# Side-chain replacements in a minibinder against a DUF1851 protein

The target is a DUF1851 domain-containing protein from Pseudomonadota, possibly one domain of a longer chain. Its site combines helices, strands and loops, with nonpolar side chains lying near charged ones.

Target sequence: MSTVDEINQSWGWVGLTAVEVLGENDFGNLIIRDEDGRYWRLCPQELRCEPVAGDQDEFDKLSYNQQFLHGWYMTELVTLAREKLGPLASGRKYCMTVPGVLGGEYGEDNLATAPLLDLIRFSGEGAQQFLGLD

Starting minibinder, 85 residues: MSERERERRRTRKRLDLMVRFYEMHEGIILGAPLSPGEVKEIERTIDGFFERLQDALDAVDSPEEGPRRRREREERIRELRAARR

Computed backbone of the complex, before any changes:
């Protein structure tokens, strides 16, 4: 199953119809373009998938924003994860052992790896279930 | 039913969902090719958090059902971990 297929299966309920993944960071955050030309950011550890730009011009401006880039690369946390766990194997991403939405904090005692496709699937299923409580 | 009781039920449902999501997430993490020492370290972290969820649920569960529900959650974790082997 492709990354786009998994996004649509697990996160389509937010109104996203993904056509392309434009980028991945080492914690499995994704930049996604949908069929309407909108841009989304999926953050598995935050159980969040939200629009970040309505068109390419907006996204181009965002992609040069230093605060956005700093938050995207997560350099300090990636450095810690790489030191603790080693480099990522193919198809895997760093993640939190206890996710932040459940009270976990970033730190060396709360880091692990998991397959990207599993992170997408379980975060989408989890986010949908938490929303259904309302 | 009082508003306090209604809020307690909402809190319990949210905590129950947190436990179920946590069980799924644990499965992802522990499904990796890990050494026995690495598994033990991860399980220790998870168990610490799981105990906090269990305590929070005890605070909102009824005296009649709370102990049974706690035992059921503990059994599910044991079953999930055994199944990964």
């Amino acid at each position: 199953m492709s990354t786009v297929d998994e996004i649509n299966q697990s996160w389509g309920w937010v109104g996203l119809t993904a056509v392309e993944v434009l980028g991945e960071n080492d914690f499995g955050n994704l930049i996604i373009r949908d069929e309407d030309g909108r841009y989304w950011r999926l953050c598995p550890q935050e159980l969040r998938c939200e629009p970040v730009a309505g068109d390419q011009d907006e996204f181009d401006k965002l992609s040069y924003n230093q605060q956005f880039l700093h938050g995207w690369y997560m350099t300090e946390l990636v450095t810690l994860a790489r030191e603790k766990l080693g480099p990522l194997a193919s198809g895997r991403k760093y993640c939190m052992t206890v996710p932040g939405v459940l009270g976990g904090e970033y730190g060396e005692d709360n880091l692990a790896t998991a397959p990207l496709l599993d992170l997408i699937r379980f975060s989408g299923e989890g986010a949908q279930q938490f929303l259904g409580l309302d | 039913m009082s508003e306090r009781e209604r809020e307690r039920r909402r809190t319990r449902k949210r905590l129950d969902l947190m436990v179920r999501f946590y069980e799924m997430h644990e499965g992802i993490i522990l499904g990796a090719p890990l050494s026995p020492g690495e598994v033990k370290e991860i399980e220790r972290t998870i168990d610490g958090f799981f105990e906090r969820l269990q305590d929070a649920l005890d605070a909102v569960d009824s005296p009649e059902e709370g102990p049974r529900r706690r035992r059921e959650r503990e059994e599910r974790i044991r079953e999930l971990r055994a199944a990964r082997r």

All structures and effects on binding here are computed predictions, untested by experiment. Each variant is made from the parent sequence, the best design up to that point, and every replacement is in the binder.

## Variant 1

Problem: Leu17 to Tyr and Ile29 to Phe both alter helix 1. Leu17 rests against target Gln129, Phe130 and Leu133, and Ile29 against target Ala112. How do aromatic rings fare here?

Solution: Predicted binding is greatly reduced, and the parent sequence stays. No reliable bound arrangement emerges. The rings may be too bulky, but neither is tested alone.

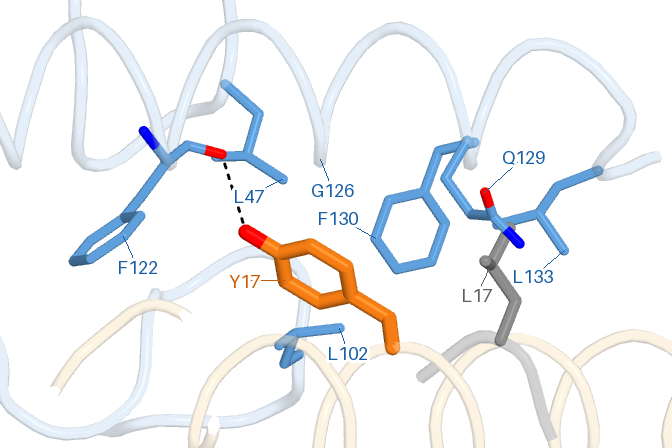
Leu17 to Tyr, with the old side chain gray, the new one orange, and target residues including Gln129, Phe130 and Leu133 blue. Here and below, any dashes link polar atoms that lie close in one sampled model; a bond that most other predictions lack is treated as absent in the text.

## Variant 2

Problem: Met24 to Glu changes a helix 1 residue touching target Phe122, while Phe49 to Ala removes a helix 2 ring lying on target Val98 and Leu102. What follows?

Solution: The predicted gain is large, and both replacements enter the parent sequence. Ala49 still touches target Val98, while Glu24 sits near the like-charged target Glu125. The binder shifts, losing some helix 1 contacts and gaining others, including a hydrogen bond from its Arg14 to the backbone of target Val101. Removing the ring may let the helices settle better, though the two effects cannot be separated.

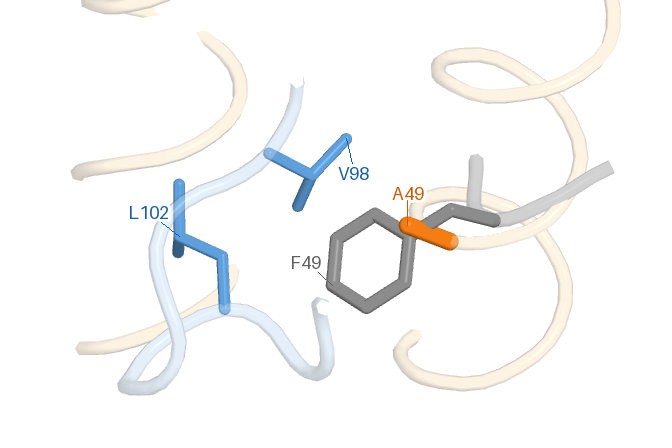
Phe49 to Ala beside target Val98 and Leu102.

## Variant 3

Problem: Thr45 in helix 2 touches target Thr97 and hydrogen-bonds to the backbone of target Asp109. What does Thr45 to Ile do?

Solution: It is predicted to be very harmful and is dropped. The binder cannot be placed with confidence. Isoleucine is larger and lacks a hydroxyl, so this particular parent may depend on threonine's hydrogen bond or smaller size.

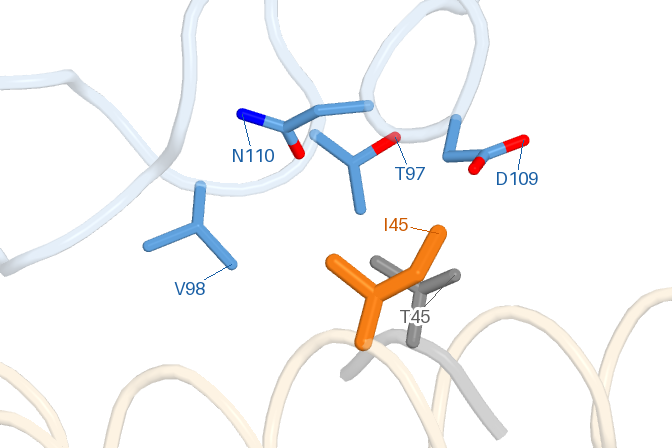
Thr45 to Ile near target Thr97 and Asp109.

## Variant 4

Problem: Tyr22 in helix 1 makes no consistent contact with the target. Does Tyr22 to Leu matter?

Solution: The modelled interaction gets much stronger, and Leu22 is carried forward. It meets target Leu102, and the binder shifts again. Binder Leu17, Met18 and Phe21 regain target Leu133, Phe130 and Leu47, respectively, while binder Arg14 loses its hydrogen bond. Leucine probably fits this nonpolar patch better than a long ring with a polar tip.

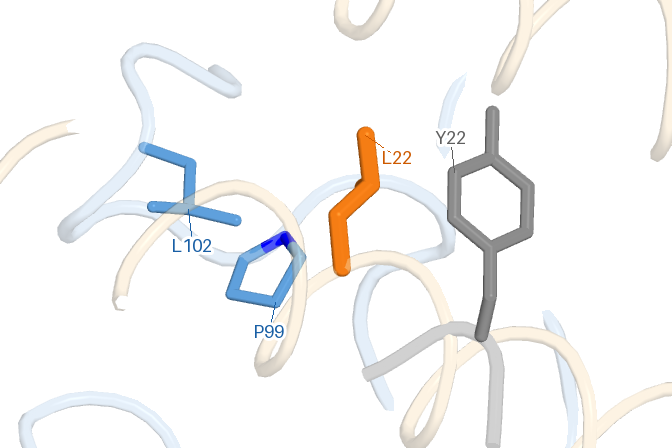
Tyr22 to Leu near target Pro99 and Leu102, with the old binder overlaid on the new pose.

## Variant 5

Problem: Glu24 to Arg accompanies Glu41 to Ala in helix 2. Glu24 now touches target Phe122 and forms a salt bridge with target Arg121, while Glu41 pairs with target Lys84. Each also lies near an acidic target residue. How much do these charges count?

Solution: Predicted binding is essentially unchanged, so the parent sequence stays. Arg24 keeps target Phe122 and hydrogen-bonds to target Gln129, while Ala41 has no lasting contact. Lost attraction may be offset by relief from repulsion.

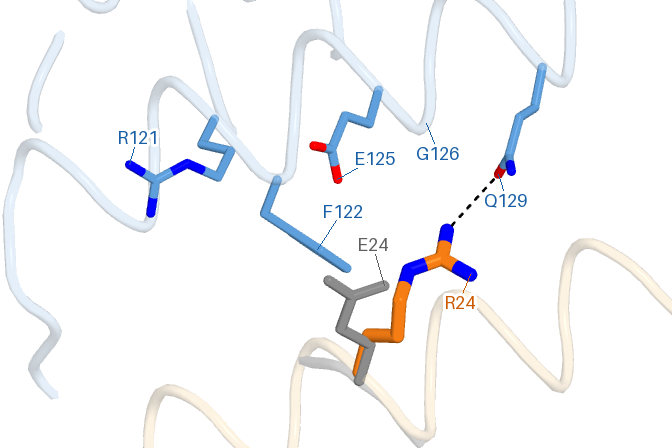
Glu24 to Arg among target Arg121, Phe122, Glu125 and Gln129.

## Variant 6

Problem: Ile46 to Val shortens a helix 2 side chain resting on target Thr97. What is the effect?

Solution: It is predicted to be harmless but is not adopted. Val46 only grazes target Thr97 and Val98, while binder Leu22 reaches target Val98 and binder Thr45 hydrogen-bonds to the backbone of target Asp109. These contacts may compensate for looser packing.

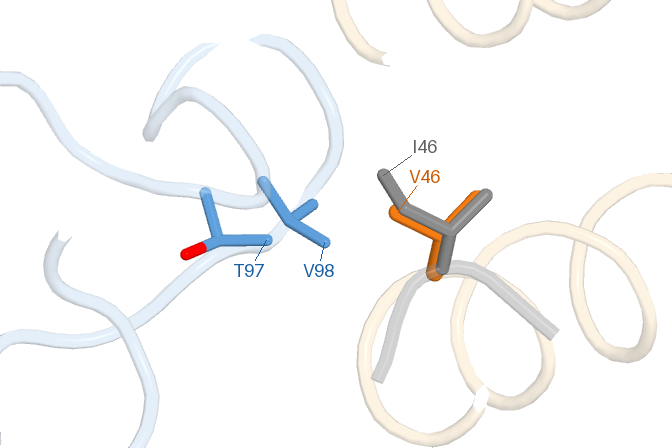
Ile46 to Val beside target Thr97 and Val98.

## Variant 7

Problem: His25 to Trp and Ile28 to Phe enlarge neighbours on helix 1. His25 touches target Pro99 and Phe122 and hydrogen-bonds to the backbone of target Met96, while Ile28 meets target Asp118 and Phe122. How does the pair fare?

Solution: The predicted loss is large, and neither is kept. Both new rings reach target Leu119, and Trp25 adds a hydrogen bond to the backbone of target Thr97, but binder Phe21 loses target Pro99 and Val101. The contacts do not clearly explain the outcome, though the combined bulk may disturb nearby packing.

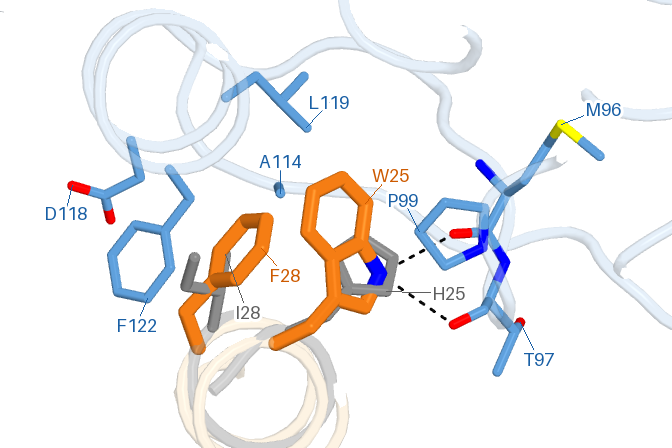
His25 to Trp and Ile28 to Phe among target Met96, Thr97, Asp118, Leu119 and Phe122.

## Variant 8

Problem: Lys13 in helix 1 brushes target Leu133, and Ala32 in the binder's loop brushes target Arg92. What comes of Lys13 to Met with Ala32 to Leu?

Solution: The modelled interaction gets much weaker, and the parent sequence stands. No dependable complex is predicted. Such light original contacts do not explain the loss, and either replacement could be responsible.

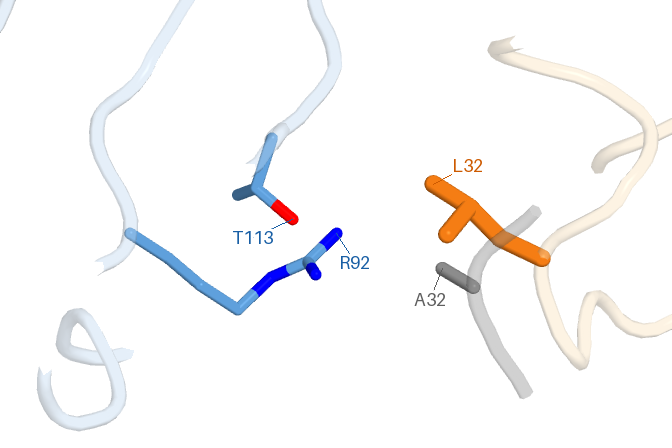
Ala32 to Leu near target Arg92 and Thr113.

## Variant 9

Problem: Met18 in helix 1 lies against target Leu102 and Phe130, and Ala49 against target Val98. What happens with Met18 to Val and Ala49 to Ile?

Solution: The pair is predicted to be very harmful and is discarded. Both positions keep their partners, but binder Leu17 loses target Gln129 and Phe130, and binder Phe21 loses target Val101. Valine and isoleucine branch close to the backbone, so either might alter how its helix seats.

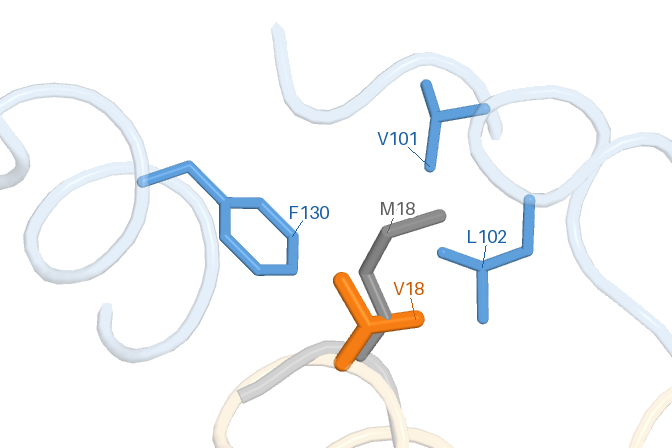
Met18 to Val beside target Val101, Leu102 and Phe130.

## Variant 10

Problem: Phe21 in helix 1 touches target Leu47, Pro99, Val101, Leu102, Phe122, Gly126 and Phe130. What does Phe21 to Leu bring?

Solution: Predicted binding is improved, and Leu21 joins the parent sequence. It retains only target Leu102, Phe122, Gly126 and Phe130. However, binder Arg14 gains target Phe130, binder Leu22 gains target Val98, and binder Thr45 hydrogen-bonds to the backbone of target Asp109. The backbone partner of binder His25 switches from target Met96 to Thr97. A smaller side chain may let the surrounding interface fit better.

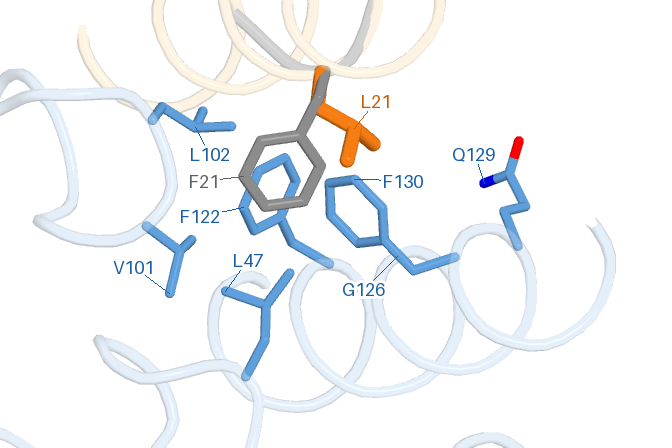
Phe21 to Leu among target Leu102, Phe122, Gly126 and Phe130.

## Variant 11

Problem: Leu22 to Ala comes with Ile42 to Pro in helix 2. Leu22 covers target Val98 and Leu102, whereas Ile42 scarcely reaches target Thr97. What is the result?

Solution: There is a large predicted loss, so the parent sequence remains. The variant has no convincing placement on the target. Alanine probably gives up useful packing, and proline can disrupt a helix; either could suffice.

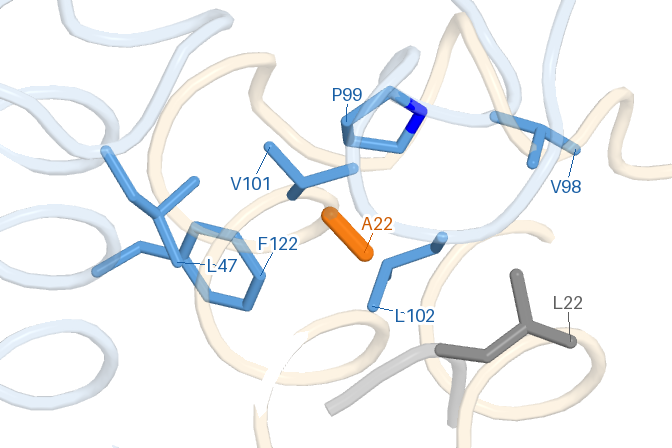
Leu22 to Ala near target Val98 and Leu102, with the variant overlaid on the parent's pose.

## Variant 12

Problem: His25 to Trp and Thr45 to Ile return, now together. His25 touches target Pro99 and Phe122, Thr45 touches target Thr97, and each hydrogen-bonds to the target backbone. How does this parent respond?

Solution: Predicted binding is about the same, and neither is adopted. Trp25 adds target Cys95 and Leu119 and bonds to the backbone of target Met96 and Thr97. Ile45 keeps its packing without the hydrogen bond, while binder Leu22 and Ile29 lose some contacts. Both replacements appeared earlier in large predicted losses, so context seems to matter: this parent has Leu21, and Trp25 now neighbours Ile28 instead of phenylalanine.

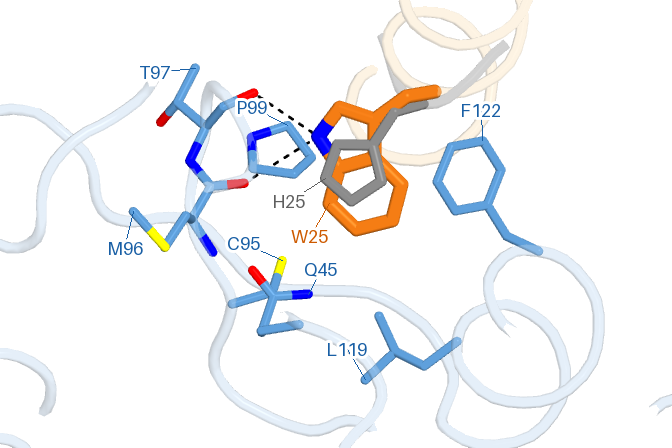
His25 to Trp among target Cys95, Met96, Thr97 and Leu119.

## Variant 13

Problem: Glu41 to Arg reverses a charge paired with target Lys84, and Ile46 to Ala trims a side chain on target Thr97. Where does that leave the binder?

Solution: The pair is predicted to be harmless, and the parent sequence is retained. Arg41 faces the like-charged target Lys84, and Ala46 skims target Val98. Binder Leu22 loses target Leu102, but binder Thr45 reaches target Asn110 and binder Arg52 hydrogen-bonds to the backbone of target Gly103. These exchanges may balance out.

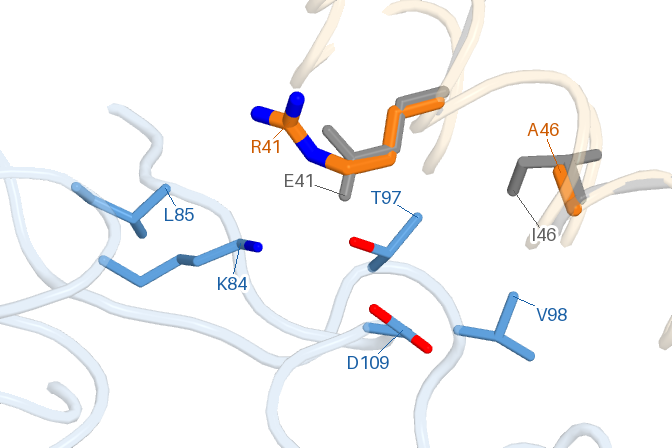
Glu41 to Arg and Ile46 to Ala near target Lys84, Thr97, Val98 and Asp109.

## Variant 14

Problem: Arg52 in helix 2 lightly contacts target Gly103. What does Arg52 to Leu change?

Solution: The modelled interaction holds steady, and the parent sequence stays. Leu52 finds no regular partner on the target, suggesting that this position contributes little.

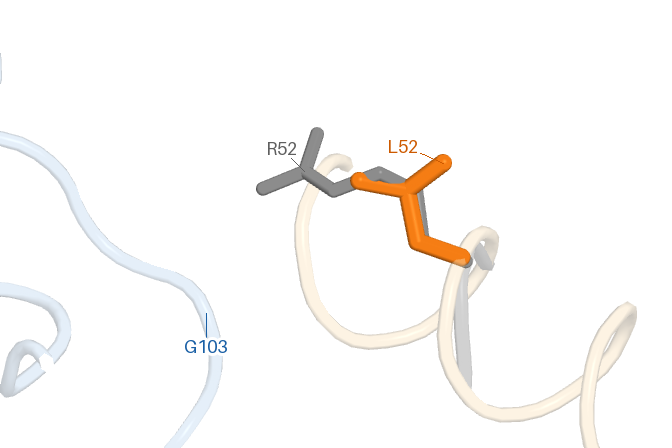
Arg52 to Leu near target Gly103.

## Variant 15

Problem: Ile28 rests on target Asp118 and Phe122, and Glu41 pairs with target Lys84. How do Ile28 to Glu and Glu41 to Asp fare?

Solution: Predicted binding is sharply reduced, and both are dropped. The bound arrangement becomes uncertain. Glu28 is the likelier cause, since it swaps nonpolar packing for a negative charge beside target Asp118, and position 41 tolerates other changes. Neither replacement is isolated, however.

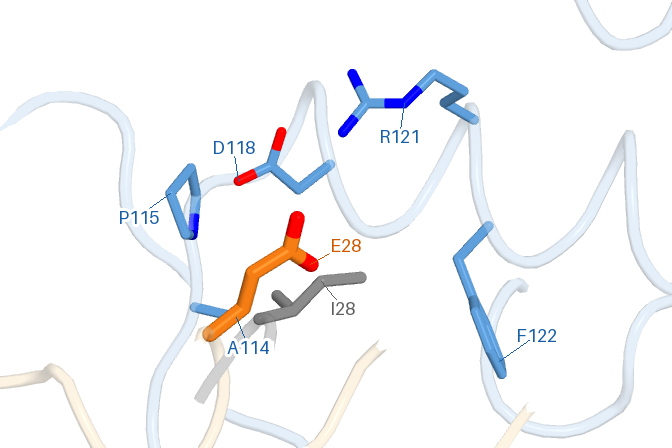
Ile28 to Glu near target Asp118 and Phe122, with the variant overlaid on the parent's pose.

## Variant 16

Problem: Leu53 in helix 2 just reaches target Leu102. What follows from Leu53 to Ile?

Solution: There is no clear predicted gain or loss, and the parent sequence stands. Ile53 makes the same glancing contact, probably too slight for branching to matter.

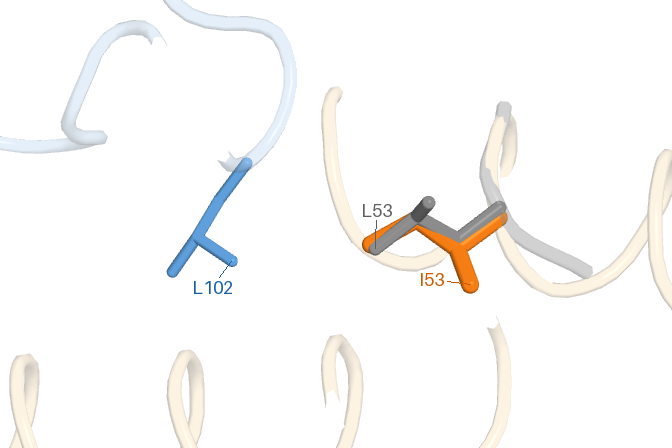
Leu53 to Ile beside target Leu102.

## What the target wants from a binder

The best design carries Phe21 to Leu, Tyr22 to Leu, Met24 to Glu and Phe49 to Ala. Its predicted binding is greatly improved over the start, and its interface is modelled with confidence.

Final sequence: MSERERERRRTRKRLDLMVRLLEEHEGIILGAPLSPGEVKEIERTIDGAFERLQDALDAVDSPEEGPRRRREREERIRELRAARR

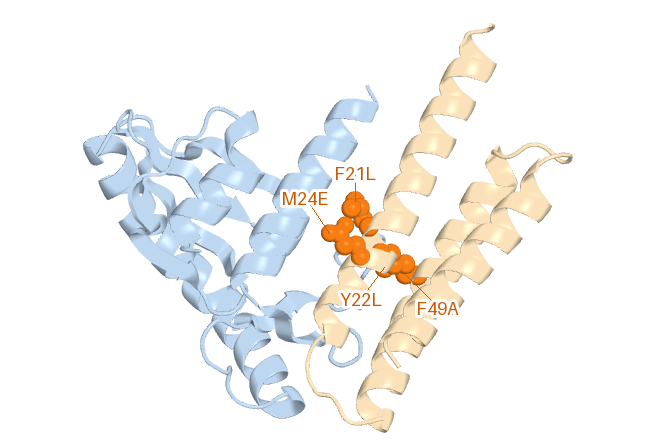
The final complex, with the target pale blue, the binder pale orange, and side chains that differ from the start as orange spheres.

The predictions favor a helix 1 face of medium-sized nonpolar side chains. Binder Leu17, Met18, Leu21 and Leu22 cover the patch around target Leu102 and Phe130, with leucine preferred to the original rings at 21 and 22. Binder Ile28 meets target Phe122, and Ile29 meets target Ala112. Polar contacts complete the face: binder His25 bonds to the target backbone, and Arg14 pairs with target Asp134.

On helix 2, the favored design has a small alanine at 49 against target Val98, although that position is never changed alone. Threonine is the safer choice at 45, where tolerance of isoleucine depends on context. Binder positions 24, 41, 46, 52 and 53 appear more permissive, and the salt bridges at 24 and 41 seem dispensable.

The remaining cautions come from paired replacements and are less certain. The predictions argue against aromatic rings at binder 17 and 29, a ring or negative charge at 28, valine at 18 with isoleucine at 49, methionine at 13 with leucine at 32, and alanine at 22 with proline at 42.